Interviewer: How does a small protein grip a surface that mixes strand edges, which offer backbone hydrogen bonds, with greasy patches and scattered charges? That is the problem posed by this MazF family toxin-antitoxin protein from Paucilactobacillus suebicus.

The target sequence is: MALVESEDGKTRPILILETDGNGIKFFKITSKYENKSAFIKAQYFPITDWNAVGLTKPSYIDTGKIYNIDNLVSFNIKQIGILPVDDINKLAQFIREYQMRIKKLNE

The starting minibinder, 67 residues long, is: SIEEIARAFFREARELRKSPDGGESAREFFFKLGELISKFKDKAKKEELLRLLRKHFPNLLRIVYIQ

Here is the predicted structure of the unmutated complex.
Amino acid sequence: MALVESEDGKTRPILILETDGNGIKFFKITSKYENKSAFIKAQYFPITDWNAVGLTKPSYIDTGKIYNIDNLVSFNIKQIGILPVDDINKLAQFIREYQMRIKKLNE
Amino acid sequence: SIEEIARAFFREARELRKSPDGGESAREFFFKLGELISKFKDKAKKEELLRLLRKHFPNLLRIVYIQ
């Protein structure tokens, strides 16, 4: 469960991108922003209305890595919200705009 | 129809997931979803499309805790 730990040792919310049978691919969501490097901050998408999606603090989607769980059957899932439709294109554009810089940084 | 559009997107998404590079294919999946959504200007139609897509991807774009 280390993949979804929060800063206080409890579970951290995630955004599910897609499912495949019993598996999922997802981004992590974090409220830890202020002390991050400029490179990390450039990968953190600010959720416009975090309160409306069930989050209790200003929160960010960490687009820097996509995580995978192959077999979700062993876990309990608690839904707290759904990404607003208005944020879908914003998030897609945000990822597209930073994709090349991430690739260059890893060269 | 919007139903046909949703099914065509589902087939394309299934093909992307056959790629051995799962992380990059998931990013491409999301780019294609954004492009599809942008074709509709009416928010109600965007939401209907997403509801139809969730028949095939039940947890699509949900925010959850996992224990």

Designer: The binder's final strand pairs with target strands, while its second and third helices lie against the target's helical surface around Val85 to Arg96. All structures and binding effects here are computed, and none is measured.

Interviewer: What does R62A do in the binder's strand?

Designer: It is predicted to be neutral. Arg62 hydrogen-bonds to target Gln79 and touches Ile82. Alanine gives up both but still touches Gln79 and keeps the backbone hydrogen bond to Ile16, so the long side chain seems dispensable. The starting design stays.

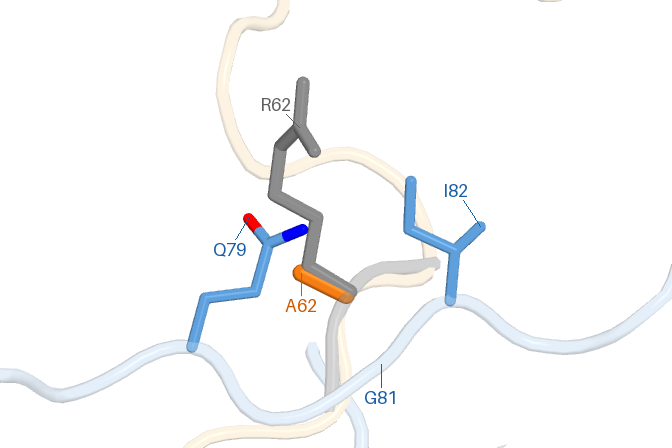
R62A with target Gln79, Gly81 and Ile82, showing the old side chain in gray, the new in orange and target residues in blue. The close-ups each come from a single predicted structure, whose polar contacts are dashed; a bond that most other predictions lack is treated as absent in the text.

Interviewer: What about L61F and I63L together, on either side of that position?

Designer: That gives a large predicted loss. Phe61 retains leucine's contacts with target Leu15 and Ile88, and Leu63 reaches further than isoleucine, to Leu15, Leu55, Ile82 and Leu83. Yet binder Phe30 loses target Ile88, and binder Arg17 and Phe29 loosen against Asp20 and Glu18. The new shapes may displace the helices, though neither mutation can be blamed alone.

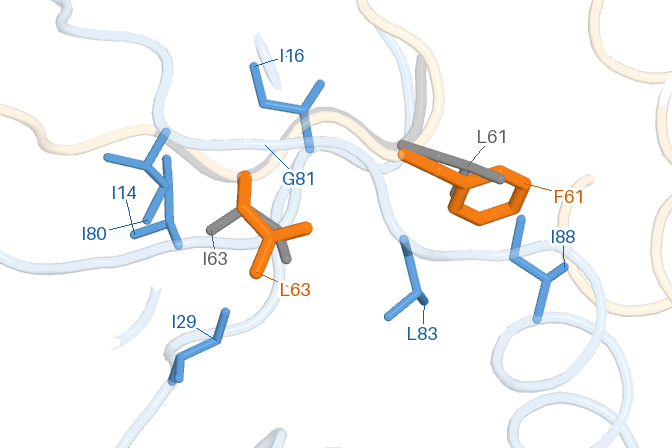
L61F and I63L among target Ile14, Ile16, Ile29, Leu83 and Ile88.

Interviewer: And L61W by itself?

Designer: The modelled interaction gets weaker. Tryptophan preserves the backbone hydrogen bonds to target Ile16 and Leu83 and still meets Ile88, but it loses Leu15. The same helix contacts disappear as in the previous variant, suggesting that the ring fits poorly where leucine sits.

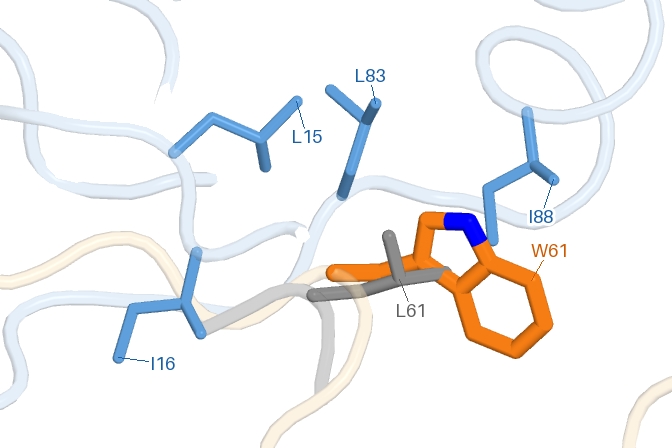
L61W beside target Leu15, Ile16, Leu83 and Ile88.

Interviewer: How does the polar substitution I63N fare?

Designer: The predicted effect is strongly negative. Ile63 nestles against target Ile29, Val53, Ile80 and Gly81, with backbone hydrogen bonds to Ile80 and Gly81. With asparagine, no reliable bound arrangement emerges, so its contacts are uncertain. Burying an amide among hydrocarbon side chains probably costs it water without supplying new partners.

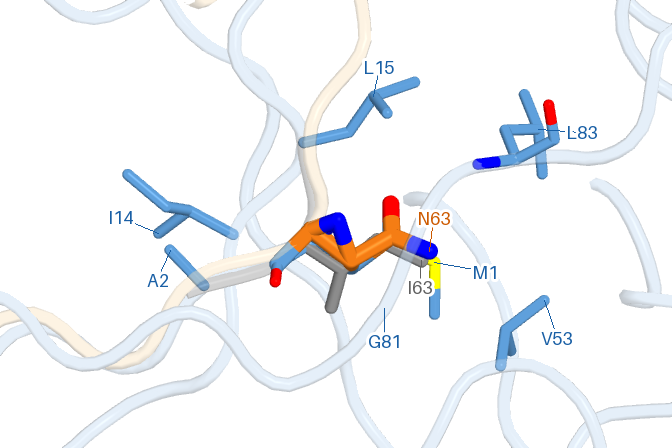
I63N with nearby target residues including Ile14, Leu15, Val53 and Leu83.

Interviewer: F29Y adds a hydroxyl on the second helix. What follows?

Designer: A predicted loss. Like phenylalanine, tyrosine rests against target Glu18, and it adds a hydrogen bond to the backbone of Leu17. However, neighboring binder Phe30 loses target Ile88. Making the new bond may shift the helix at the expense of hydrophobic packing.

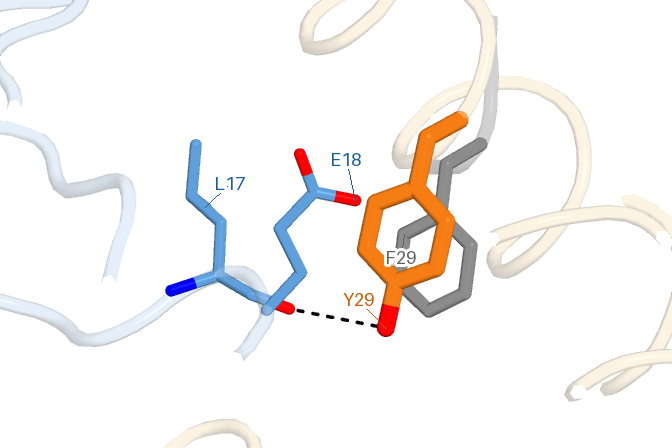
F29Y next to target Leu17 and Glu18.

Interviewer: Back on the strand, what happens with L61Y?

Designer: The modelled interaction gets much weaker. Tyrosine keeps the backbone pairing and target Ile88 but loses Leu15. Binder Phe30 parts from Ile88 and Ala92, and binder Lys43 loses its salt bridge to Asp86. Tryptophan is bigger yet costs less, so shape or the hydroxyl probably matters as well as bulk.

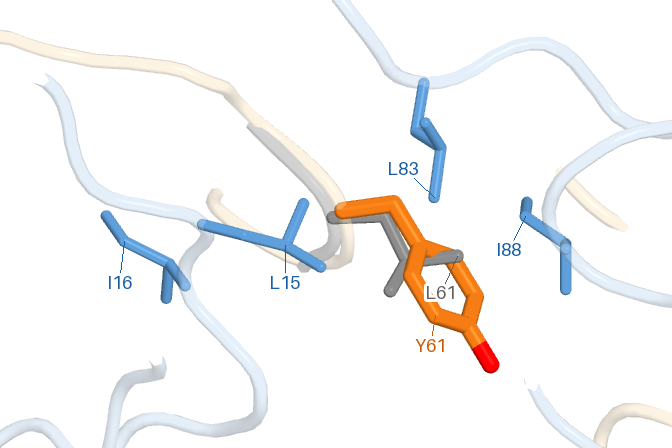
L61Y with target Leu15, Ile16, Leu83 and Ile88.

Interviewer: What does K46T do on the third helix?

Designer: It is predicted to be strongly deleterious. Both lysine and threonine touch target Val85, and the only contact lost is between binder Phe30 and target Ile88. That hardly explains so large an effect. Threonine's branching near the backbone suits helices poorly, which might contribute.

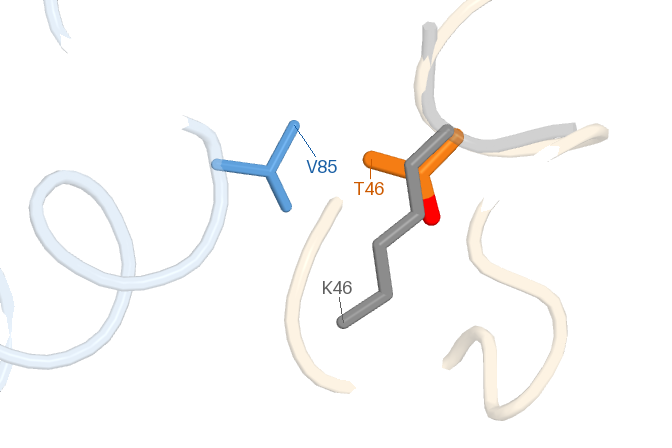
K46T beside target Val85.

Interviewer: How does F29Q combined with R62G compare?

Designer: The predicted effect is positive, making this the best design so far. Gln29 only grazes target Leu17 and Glu18, where phenylalanine leaned on Glu18. Gly62 sheds arginine's contacts with Gln79 and Ile82 but keeps the backbone bond to Ile16. Binder Ile66 gains target Ile69 and binder Gln67 gains Lys78, while binder Ala26 loses target Ile66. The strand's end may settle better, but the credit belongs to the pair, and both carry forward.

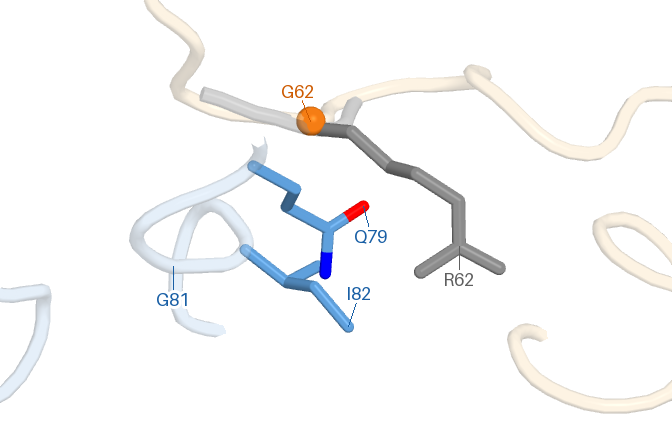
R62G, one mutation of the pair, near target Gln79, Gly81 and Ile82.

Interviewer: From there, what about K46Y with N59I?

Designer: The pair brings a large predicted loss. Tyr46 still touches target Val85, and in the loop Ile59 adds Thr19 to asparagine's contact with Ile16. Meanwhile, binder Lys43 loses its salt bridge to Asp86, and binder Gln67 loses Lys78. Those losses may outweigh the added hydrophobic surface, though the mutations' separate effects are unknown.

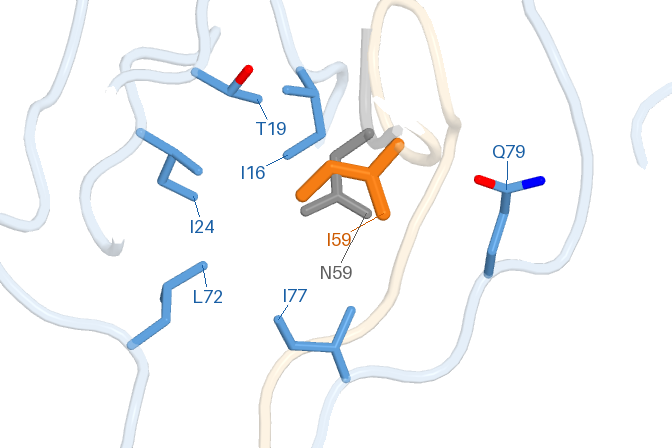
N59I with surrounding target residues including Ile16, Thr19, Ile77 and Gln79.

Interviewer: And S25T together with I63M?

Designer: This variant is predicted to be deleterious. Binder Ser25 merely brushes target Glu18, and threonine finds no stable partner. Met63 keeps isoleucine's contacts and adds Leu83, but a salt bridge between binder Glu35 and target Arg96 disappears. Methionine's flexibility or threonine's poor fit in a helix could each be responsible.

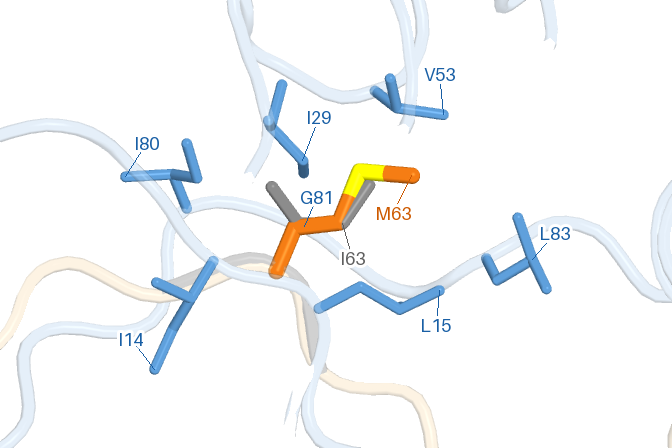
I63M among target Ile29, Val53, Ile80, Gly81 and Leu83.

Interviewer: What comes of G34A, in the second helix?

Designer: A predicted gain, and it joins the best design so far. Glycine lies just within reach of target Ile88 and Asn89, and alanine extends that light contact to Ala92. Binder Arg17 gains target Glu18, Ala26 regains target Ile66, and Asn59 hydrogen-bonds to Gln79, although the Glu35 salt bridge and Gln67's contact with Lys78 go. With so little direct contact, alanine plausibly helps by steadying the helix.

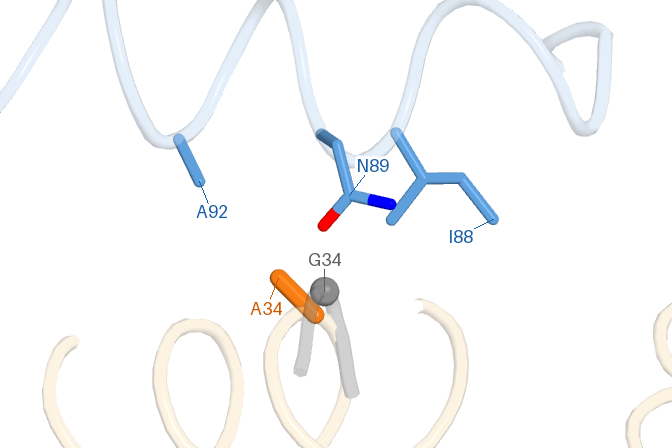
G34A facing target Ile88, Asn89 and Ala92.

Interviewer: What is the effect of shortening the strand residue with I63V?

Designer: The modelled interaction is essentially unchanged. Valine keeps the contacts with target Ile29, Val53, Ile80 and Gly81, along with the backbone pairing. Like isoleucine, it is hydrophobic and branched near the backbone, which suits a strand and may be what counts here. Ile63 stays.

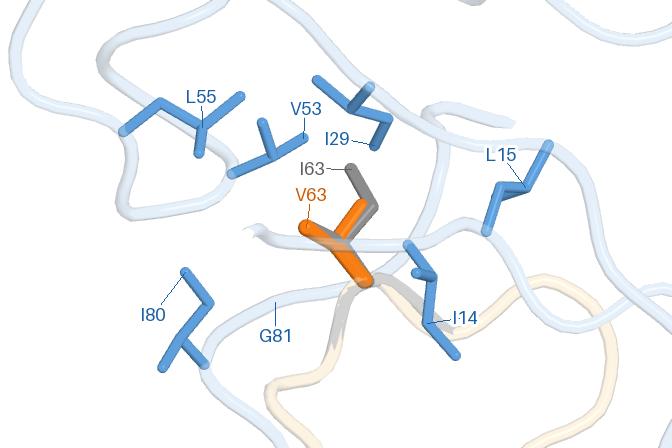
I63V with target residues including Ile29, Val53, Ile80 and Gly81.

Interviewer: How about F30H?

Designer: It is predicted to be neutral, so Phe30 remains. Phenylalanine covers target Ile88, Leu91, Ala92 and Ile95. Histidine loses Ile95 but hydrogen-bonds to the backbone of Ile88. Binder Leu33 and Ala34 close in on Ile88 and Ala26 reaches Leu17, while Leu50 leaves Ile88 and Asn59 loses its bond to Gln79. These exchanges appear to cancel.

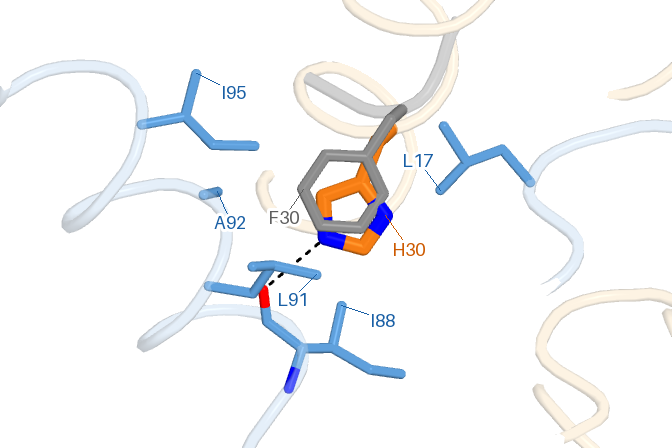
F30H against target Leu17, Ile88, Leu91, Ala92 and Ile95.

Interviewer: What happens when A26F accompanies I63M?

Designer: The predicted effect is strongly negative. Binder Ala26 touches target Glu18, Lys25 and Ile66, and phenylalanine loses Ile66. Met63 gains Leu83 and keeps the backbone bonds but no longer lies against Ile80 and Gly81. Binder Gln29 gains a hydrogen bond to Glu18, while Asn59 loses its bond to Gln79 and Leu50 leaves Ile88. The ring may crowd the helix, but methionine is never tested alone, so the cause is unresolved.

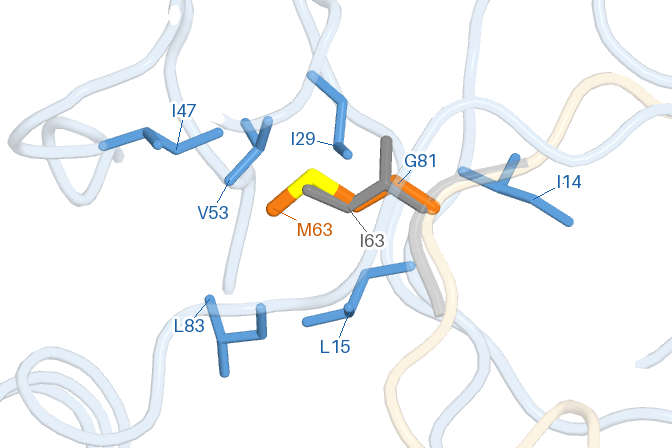
I63M, from the variant with A26F, near target Ile29, Val53, Gly81 and Leu83.

Interviewer: And giving position 62 a side chain again, with G62Q?

Designer: The modelled interaction gets weaker. Glutamine keeps glycine's backbone bond to target Ile16 and adds packing and a hydrogen bond with Gln79. Binder Asn59 loses its own bond to Gln79, so the two may compete for that partner. Gly62 stays.

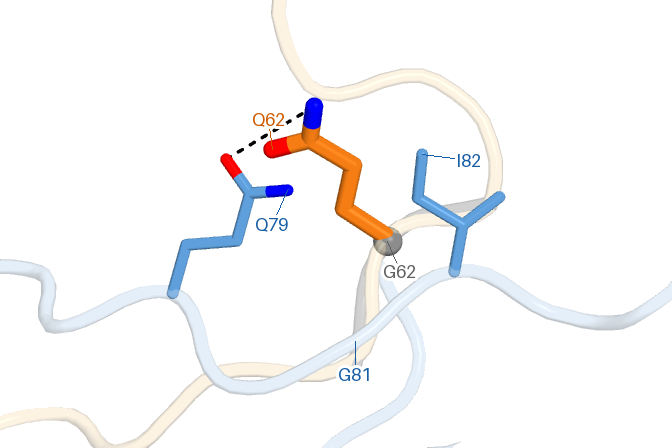
G62Q near target Gln79, Gly81 and Ile82.

Interviewer: What does G23A do?

Designer: It is predicted to be beneficial and is kept. In the second helix, glycine scarcely reaches target Ile66, whereas alanine's methyl group rests against it. The likely benefit is a small hydrophobic contact together with a firmer helix.

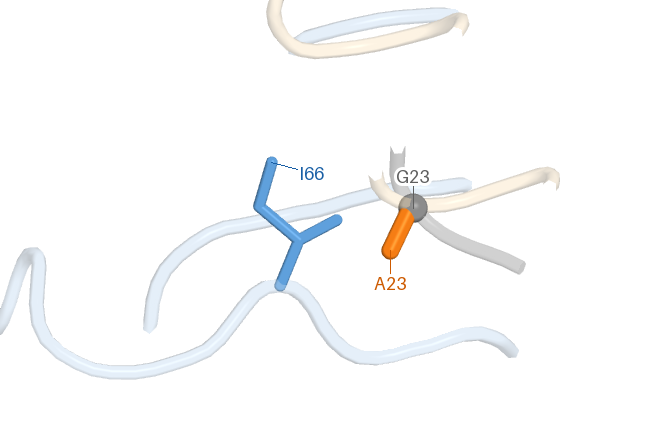
G23A beside target Ile66.

Interviewer: Which design is best overall?

Designer: The one carrying G23A, F29Q, G34A and R62G. Its predicted binding is far better than the starting design's, and its interface is modelled with confidence.

Its sequence is: SIEEIARAFFREARELRKSPDGAESAREQFFKLAELISKFKDKAKKEELLRLLRKHFPNLLGIVYIQ

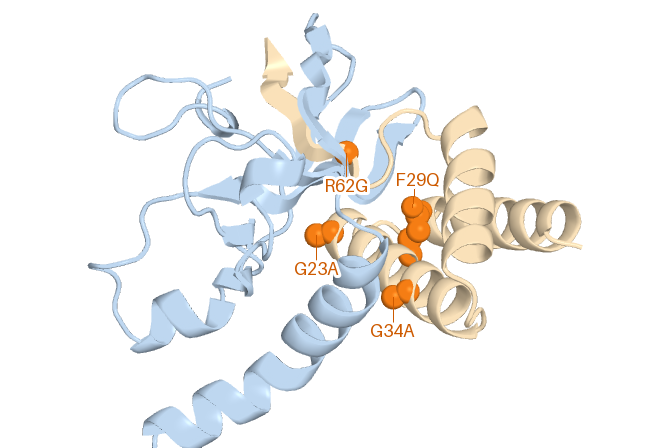
The final complex, with the target pale blue, the binder pale orange and side chains that differ from the start as orange spheres.

Interviewer: So what does this target want from a binder?

Designer: The predictions favor a strand, binder residues 61 to 67, whose backbone pairs with target Ile14, Ile16, Asn76, Lys78, Ile80, Gly81 and Leu83. They favor leucine at binder position 61, isoleucine or valine at 63, and little side chain at 62, which leaves target Gln79 available to Asn59. Binder Val64, Tyr65 and Ile66 add packing but are untested by mutation.

On the helices, they favor a ring at binder position 30, phenylalanine or histidine, over the target's Ile88 patch, and alanine over glycine at 23 and 34. Binder Lys46 and Leu50 cover target Val85, while Arg17 and Lys43 pair with target Asp20 and Asp86. The changes to avoid, on these predictions, are aromatics at 61, asparagine at 63, glutamine at 62, threonine at 46 and tyrosine at 29. An added hydrogen bond or contact deserves caution when it disturbs the packing around it.